Mutating a helical minibinder against an HPt domain

The site on this HPt domain-containing protein from an Alphaproteobacteria bacterium mixes apolar side chains with glutamates, arginines and histidines across several helices. A binder has to cover the greasy parts without stripping water from polar groups that it cannot pair. All structures and outcomes here were computed, and none was measured.

Target: MAAESEALQLIADEFVNSLPERMTAIEMAFDTLAKAPSEADLLNDFYHKVHNLAGSSGTFGFSQFSEIARKILNFLEPSIKGLSPLTDDVIRIVDPVLQELILESRAPVQLEGWL

Starting binder: DEEEESEEEIERRAESLAKRLLKANRDQVEEEGEGEDDDDDEEGIEELLALLEKLKKKYGDDKFIRKFVEIFEEMIQ

Structure prediction before any mutation:
Amino acid sequence: MAAESEALQLIADEFVNSLPERMTAIEMAFDTLAKAPSEADLLNDFYHKVHNLAGSSGTFGFSQFSEIARKILNFLEPSIKGLSPLTDDVIRIVDPVLQELILESRAPVQLEGWL
Amino acid sequence: DEEEESEEEIERRAESLAKRLLKANRDQVEEEGEGEDDDDDEEGIEELLALLEKLKKKYGDDKFIRKFVEIFEEMIQ
């Protein structure tokens, strides 16, 4: 009864506590990718980090935060799928969305009754 | 008012929650990546496991939390 709700909230609290380190790693991966956008390994690394964040944040009911992360993924999808090279234009579009994600990460909003 | 649950009831509820959490995680990955695959799923699961291990270290005296984390870990083997 209350134990399930408490456990879920404790997990969500641990997720939020992990965000500063995760956002730092994502920001570093982005900066590295932006310096060498043709490097597939760097693109895959940044994409996987954001993808994992979108999934885990959505899992814990942080739907708005997850949606911001998914916007980044959507801009990267053509390049991940090999349909087009990653351009500086896409990097310029992703940058402000990443800043929005970082800002939201400081106090993400959780849906009531999320699970 | 506090009632002691049987160990069987604690385990059943912990298993139910673990199944719900795993399903929620898998639904997020599938929704995002049609055609994206097992590699992403496993990476997301490892981060979730890391969070759950931290939870068990902090609150492992709580029988429900301990069982919940243990069952979740067993489910993904």

Each round mutated the baseline, the best design up to then. Residues belong to the three-helix binder unless marked as the target's.

Round 1 tried E32->L + D40->L + L55->K + F64->L, and predicted affinity fell sharply. E32 had formed a salt bridge with target R70, D40 had hydrogen-bonded to target H48, and L55 and F64 had covered the target's first helix. The mutant could not be placed reliably. A lysine facing apolar target L10 and I11 was a plausible culprit, though it was not tested alone.

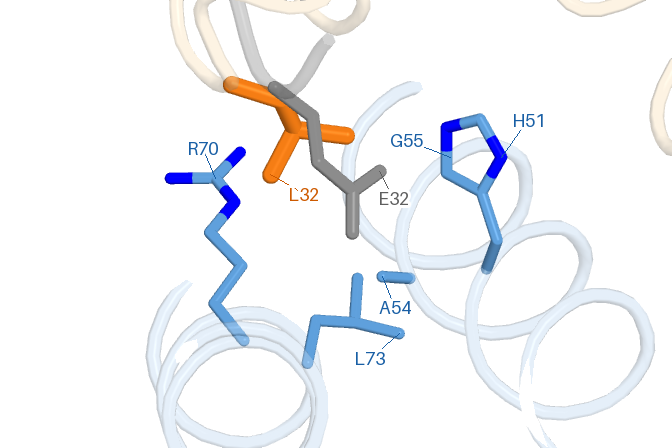
E32->L near target H51, R70 and L73, with the old side chain gray, the new one orange and target residues blue. These views use one predicted model apiece and draw its polar contacts as dashes; some don't hold up in repeat predictions, and the text doesn't count them.

In round 2, E5->W ranked better and became the baseline. The loop glutamate had lacked a stable partner, whereas tryptophan lay against target M1. Burying its broad ring probably outweighed a lost hydrogen bond between the G44 backbone and target N52.

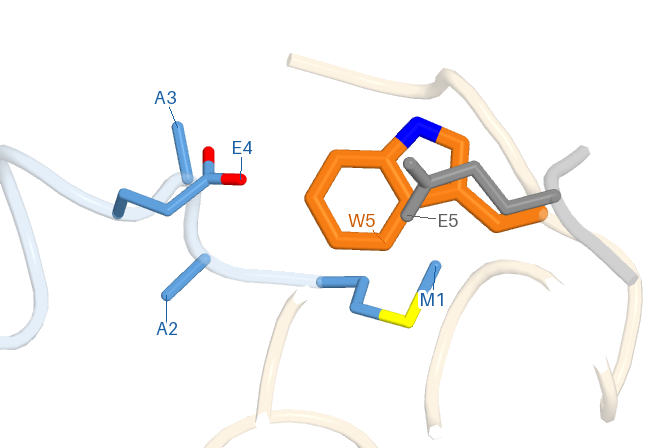
E5->W beside target M1, A2, A3 and E4.

Round 3, E3->V + I10->F + K54->N, was inferior by the score and was dropped. I10 had rested on target M1, and the bulkier phenylalanine lost that contact, which may explain the decline. V3 found no partner, and position 54 only grazed target E14 before and after.

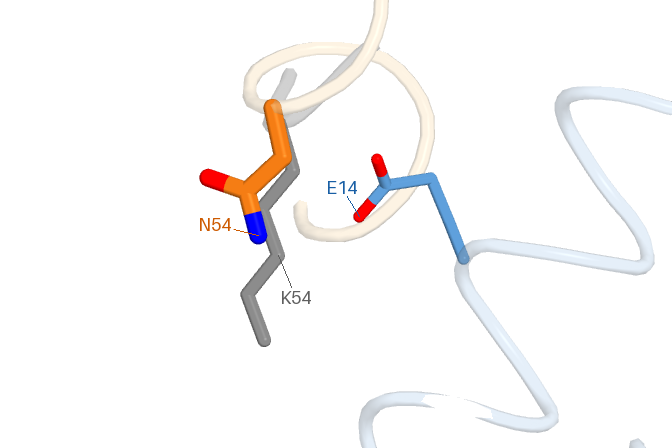
K54->N beside target E14.

With E47->D + K54->R + L55->A + Y59->H in round 4, the modelled interface improved, and all four were kept. The shorter D47 preserved the salt bridge to target R22 and hydrogen-bonded to target S56. R54 lay along target E14 and paired with target E21. A55 gave up most of the leucine's packing, while H59 stayed on target L10. Better polar pairing along helix 2 seemed the likeliest benefit.

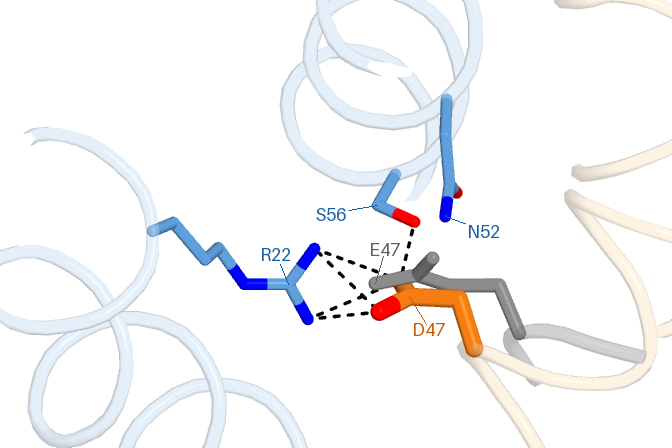
E47->D with target R22, N52 and S56.

Round 5 brought L21->S + D47->E + R54->N, which ranked far worse and was discarded. No dependable binding mode emerged. The mutations removed a leucine that had touched target F60, along with the charge of R54. Since E47 and N54 had each appeared in designs that still docked, suspicion fell mainly on the small, polar serine.

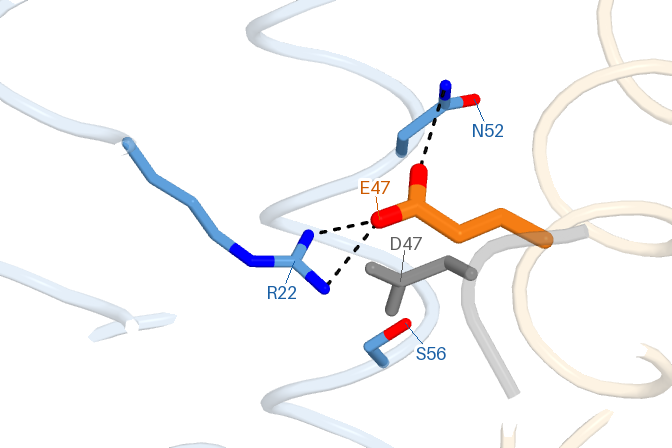
D47->E with target R22, N52 and S56.

Predicted affinity rose in round 6 with E2->S + E32->L, giving a new baseline. E32 had by then lost its steady contacts, and leucine settled against target H51, A54 and R70, while S2 merely brushed target A3. Histidine rings and arginine stems offer surfaces that leucine can cover. The same mutation had appeared in round 1, where its companions may have masked any benefit.

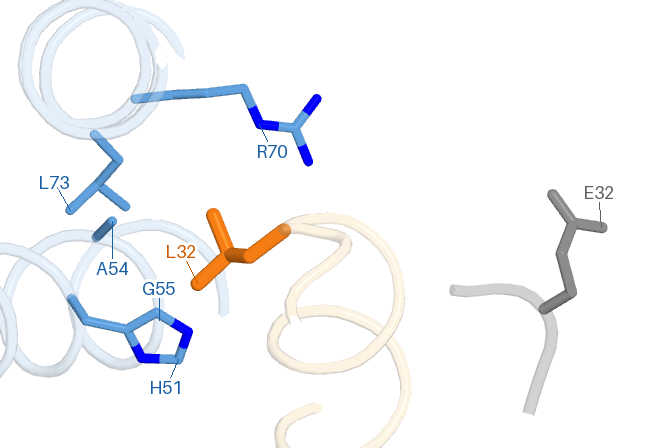
E32->L near target H51, A54 and R70, with the old binder superposed on the new pose.

In round 7, E34->R + F68->G was predicted to diminish binding and was not kept. Arginine removed a like-charge approach to target E77 but only skimmed target K81. Glycine erased the ring that had covered target I11, and F64 lost its hold on target E4 and A7. A cavity and a looser helix 3 probably cost more than the charge reversal returned.

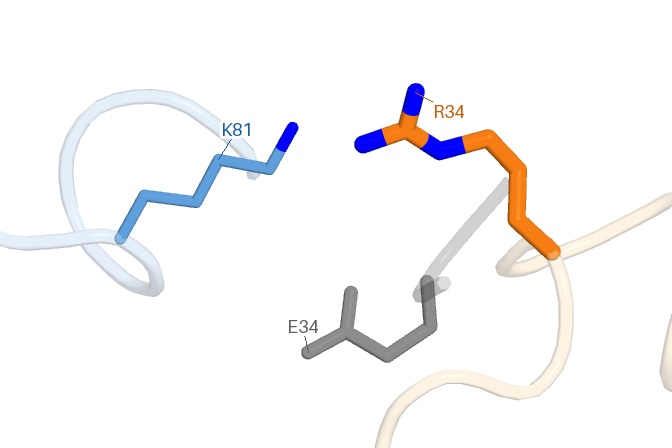
E34->R near target K81, with the old binder superposed on the new pose.

Round 8 put L17->R + Q28->M + V29->I into helix 1, and the modelled interface deteriorated badly, so the baseline stood. R17 gained a salt bridge to target E4 and a hydrogen bond to the backbone of target L115. However, M28 traded target T59 for target G55, I29 made no lasting contact, and L21 left target F60. These mixed changes did not readily explain so large a fall.

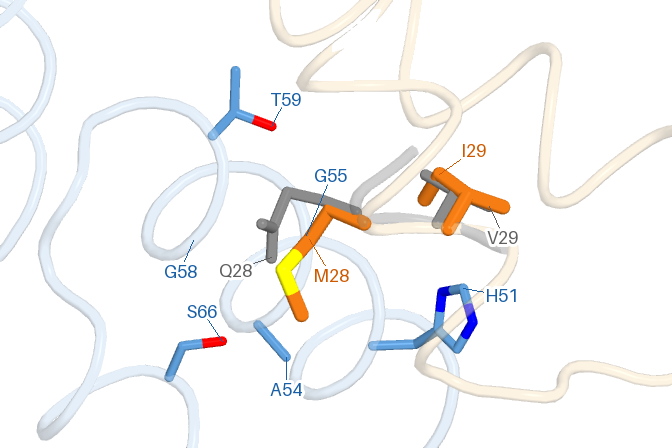
Q28->M + V29->I near target H51, G55, G58 and T59.

N25->H, in round 9, left the ranking essentially unchanged and was not adopted. Histidine hydrogen-bonded to target T59 just as asparagine had, apparently an even exchange.

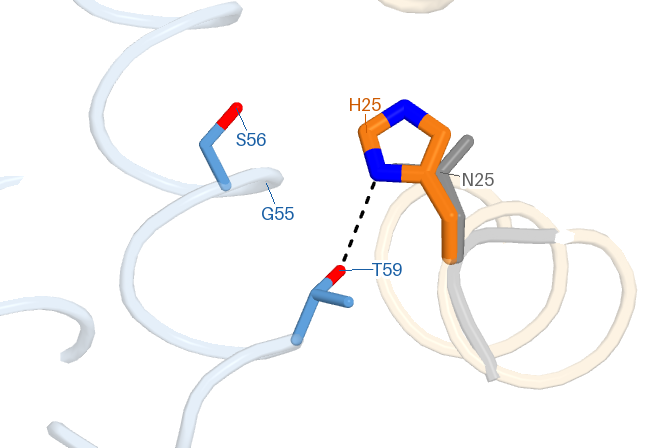
N25->H with target G55, S56 and T59.

Round 10 tested L51->I + K58->R + D62->F, and predicted affinity held level, leaving the baseline in place. I51 kept the leucine's neighbours and added target I11, and R58 preserved the salt bridge to target E14. F62 spread over target A3, E6, A7 and L10, where aspartate had made no stable contact, yet the set brought no net gain.

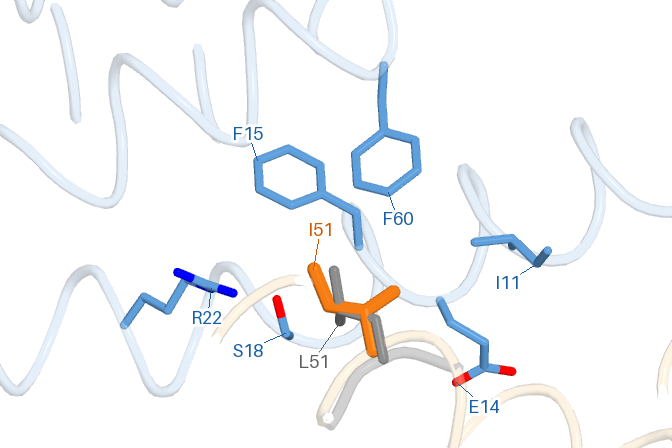
L51->I among target I11, E14, F15 and F60.

In round 11, N25->Y + I65->F ranked about the same and was set aside. F65 extended the packing from target L10 to target A7 and I11, while Y25 leaned on target G55 and gave up the hydrogen bond to target T59. Gains and losses may have cancelled.

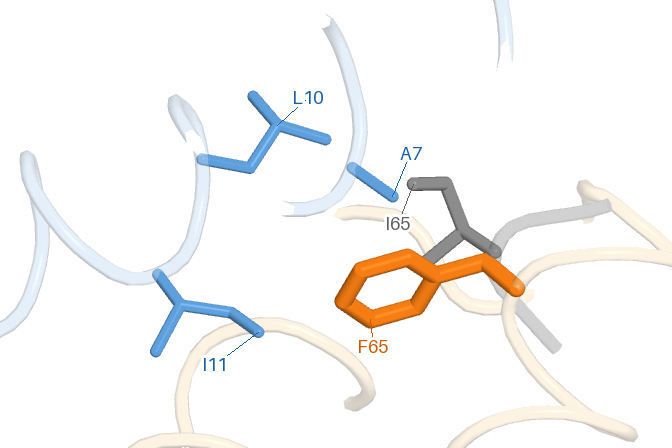
I65->F with target A7, L10 and I11.

Round 12, D47->S + L51->I + R54->K, ranked worse and was rejected. S47 hydrogen-bonded to target N52 but lost the links to target R22 and S56, and K54 touched target E14 without the salt bridge that R54 was by then making there. As I51 had been part of a neutral set in round 10, the lost charge pairs were the more likely cause.

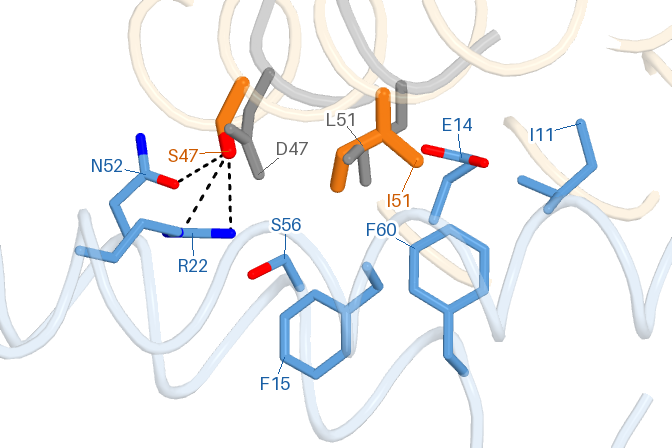
L51->I + D47->S near target F15, R22, N52, S56 and F60.

Predicted affinity fell steeply with R13->F + D40->T in round 13, and neither was kept. Phenylalanine forfeited the salt bridge to target E4 and found nothing in return. Threonine lost the hydrogen bond to target H48 and scarcely reached target H51. Either loss could have mattered.

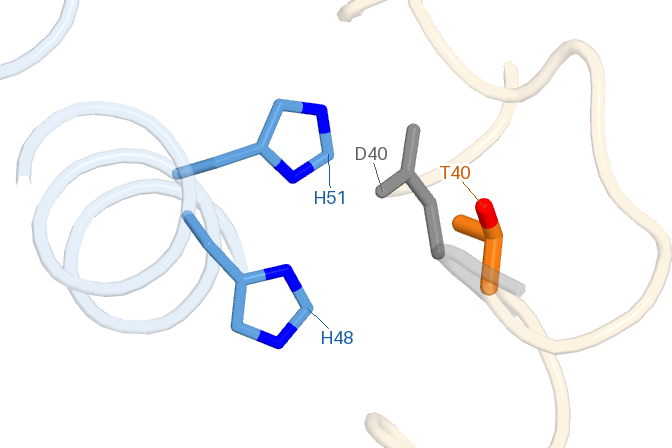
D40->T beside target H48 and H51.

Round 14 introduced G33->P + D40->L + L52->M, which was superior by the score and became the baseline. Where glycine had been unengaged, P33 lay against target L73 and E77, and its backbone hydrogen-bonded to target Y47 and H51. The E34 backbone also bonded to target Y47, suggesting that proline had steadied the loop. L40 covered target H48 and H51, replacing a hydrogen bond with packing as threonine had not, and M52 stayed on target I11. The individual contributions could not be separated.

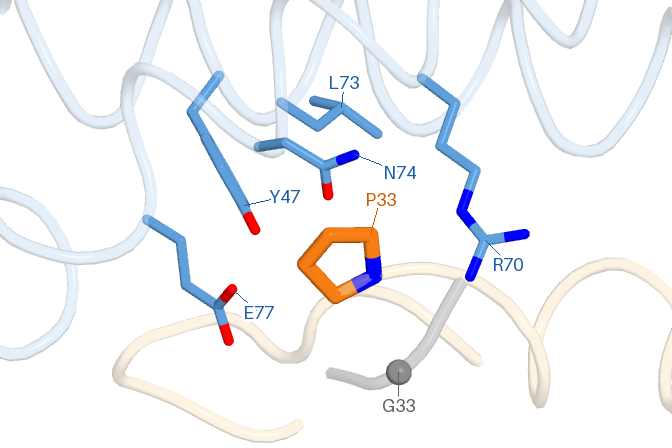
G33->P near target Y47, L73 and E77.

In round 15, E34->L made no real difference to predicted affinity and was not carried forward. Leucine touched target Y47, I80 and K81, but the backbone hydrogen bond to target Y47 disappeared, perhaps offsetting the new packing.

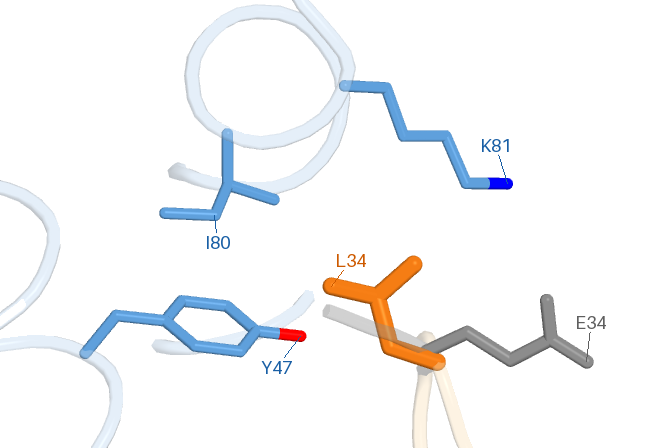
E34->L with target Y47, I80 and K81.

Round 16 combined E34->L + D62->F, and the modelled interface deteriorated, so the baseline held. F62 sat as it had in round 10, but L34 now had no stable partner. The hydrogen bonds from R20 to target L115 and from E31 to target R70 also vanished. Mutations tolerated in other settings seemed to loosen the fit together.

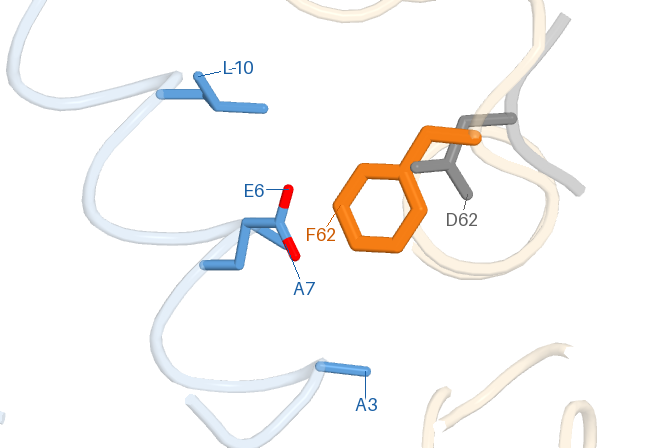
D62->F with target A3, E6, A7 and L10.

G44->A + D62->F + F64->L, in round 17, ranked level with the baseline and did not replace it. A44 was as marginal to target N52 as glycine had been, and L64 kept the phenylalanine's contacts with target A3, E4 and A7. F62 again covered its patch without any overall benefit.

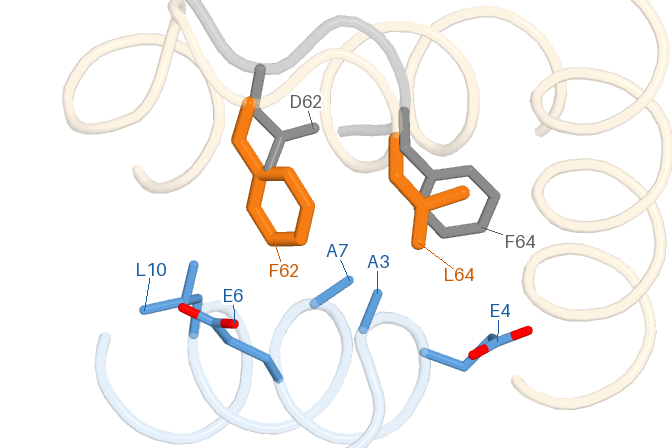
F64->L + D62->F near target A3, E4, E6, A7 and L10.

The best design was therefore that of round 14, which ranked far better than the start and had a confidently modelled interface. It carried E2->S + E5->W + E32->L + G33->P + D40->L + E47->D + L52->M + K54->R + L55->A + Y59->H.

Final binder: DSEEWSEEEIERRAESLAKRLLKANRDQVEELPEGEDDDLDEEGIEDLLALMERAKKKHGDDKFIRKFVEIFEEMIQ

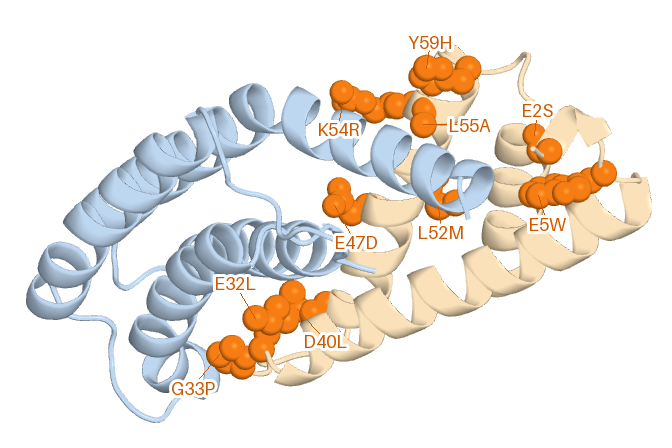
The final complex, with the target pale blue, the binder pale orange and side chains that differ from the start as orange spheres.

Overall, the predictions favored an apolar core, with L17, L21, L48, L51, M52, F64, I65 and F68 covering target A7, L8, L10, I11, F15 and F60. Around it they favored matched charges: R13 for target E4, D47 for target R22, and R54 and K58 for target E14. Near target Y47, H48 and H51, the preferred combination was leucine at 32 and 40 with proline at 33, while tryptophan at 5 suited the target's N-terminus. Position 25 accepted another hydrogen-bonding residue, and 64 accepted leucine, whereas extra hydrophobic contact at 34, 62 or 65 brought no evident gain. The changes to avoid, all inferred from combined mutations, were removing the salt bridges, shrinking L21 or F68 to serine or glycine, and placing a charge at the apolar positions 17 and 55.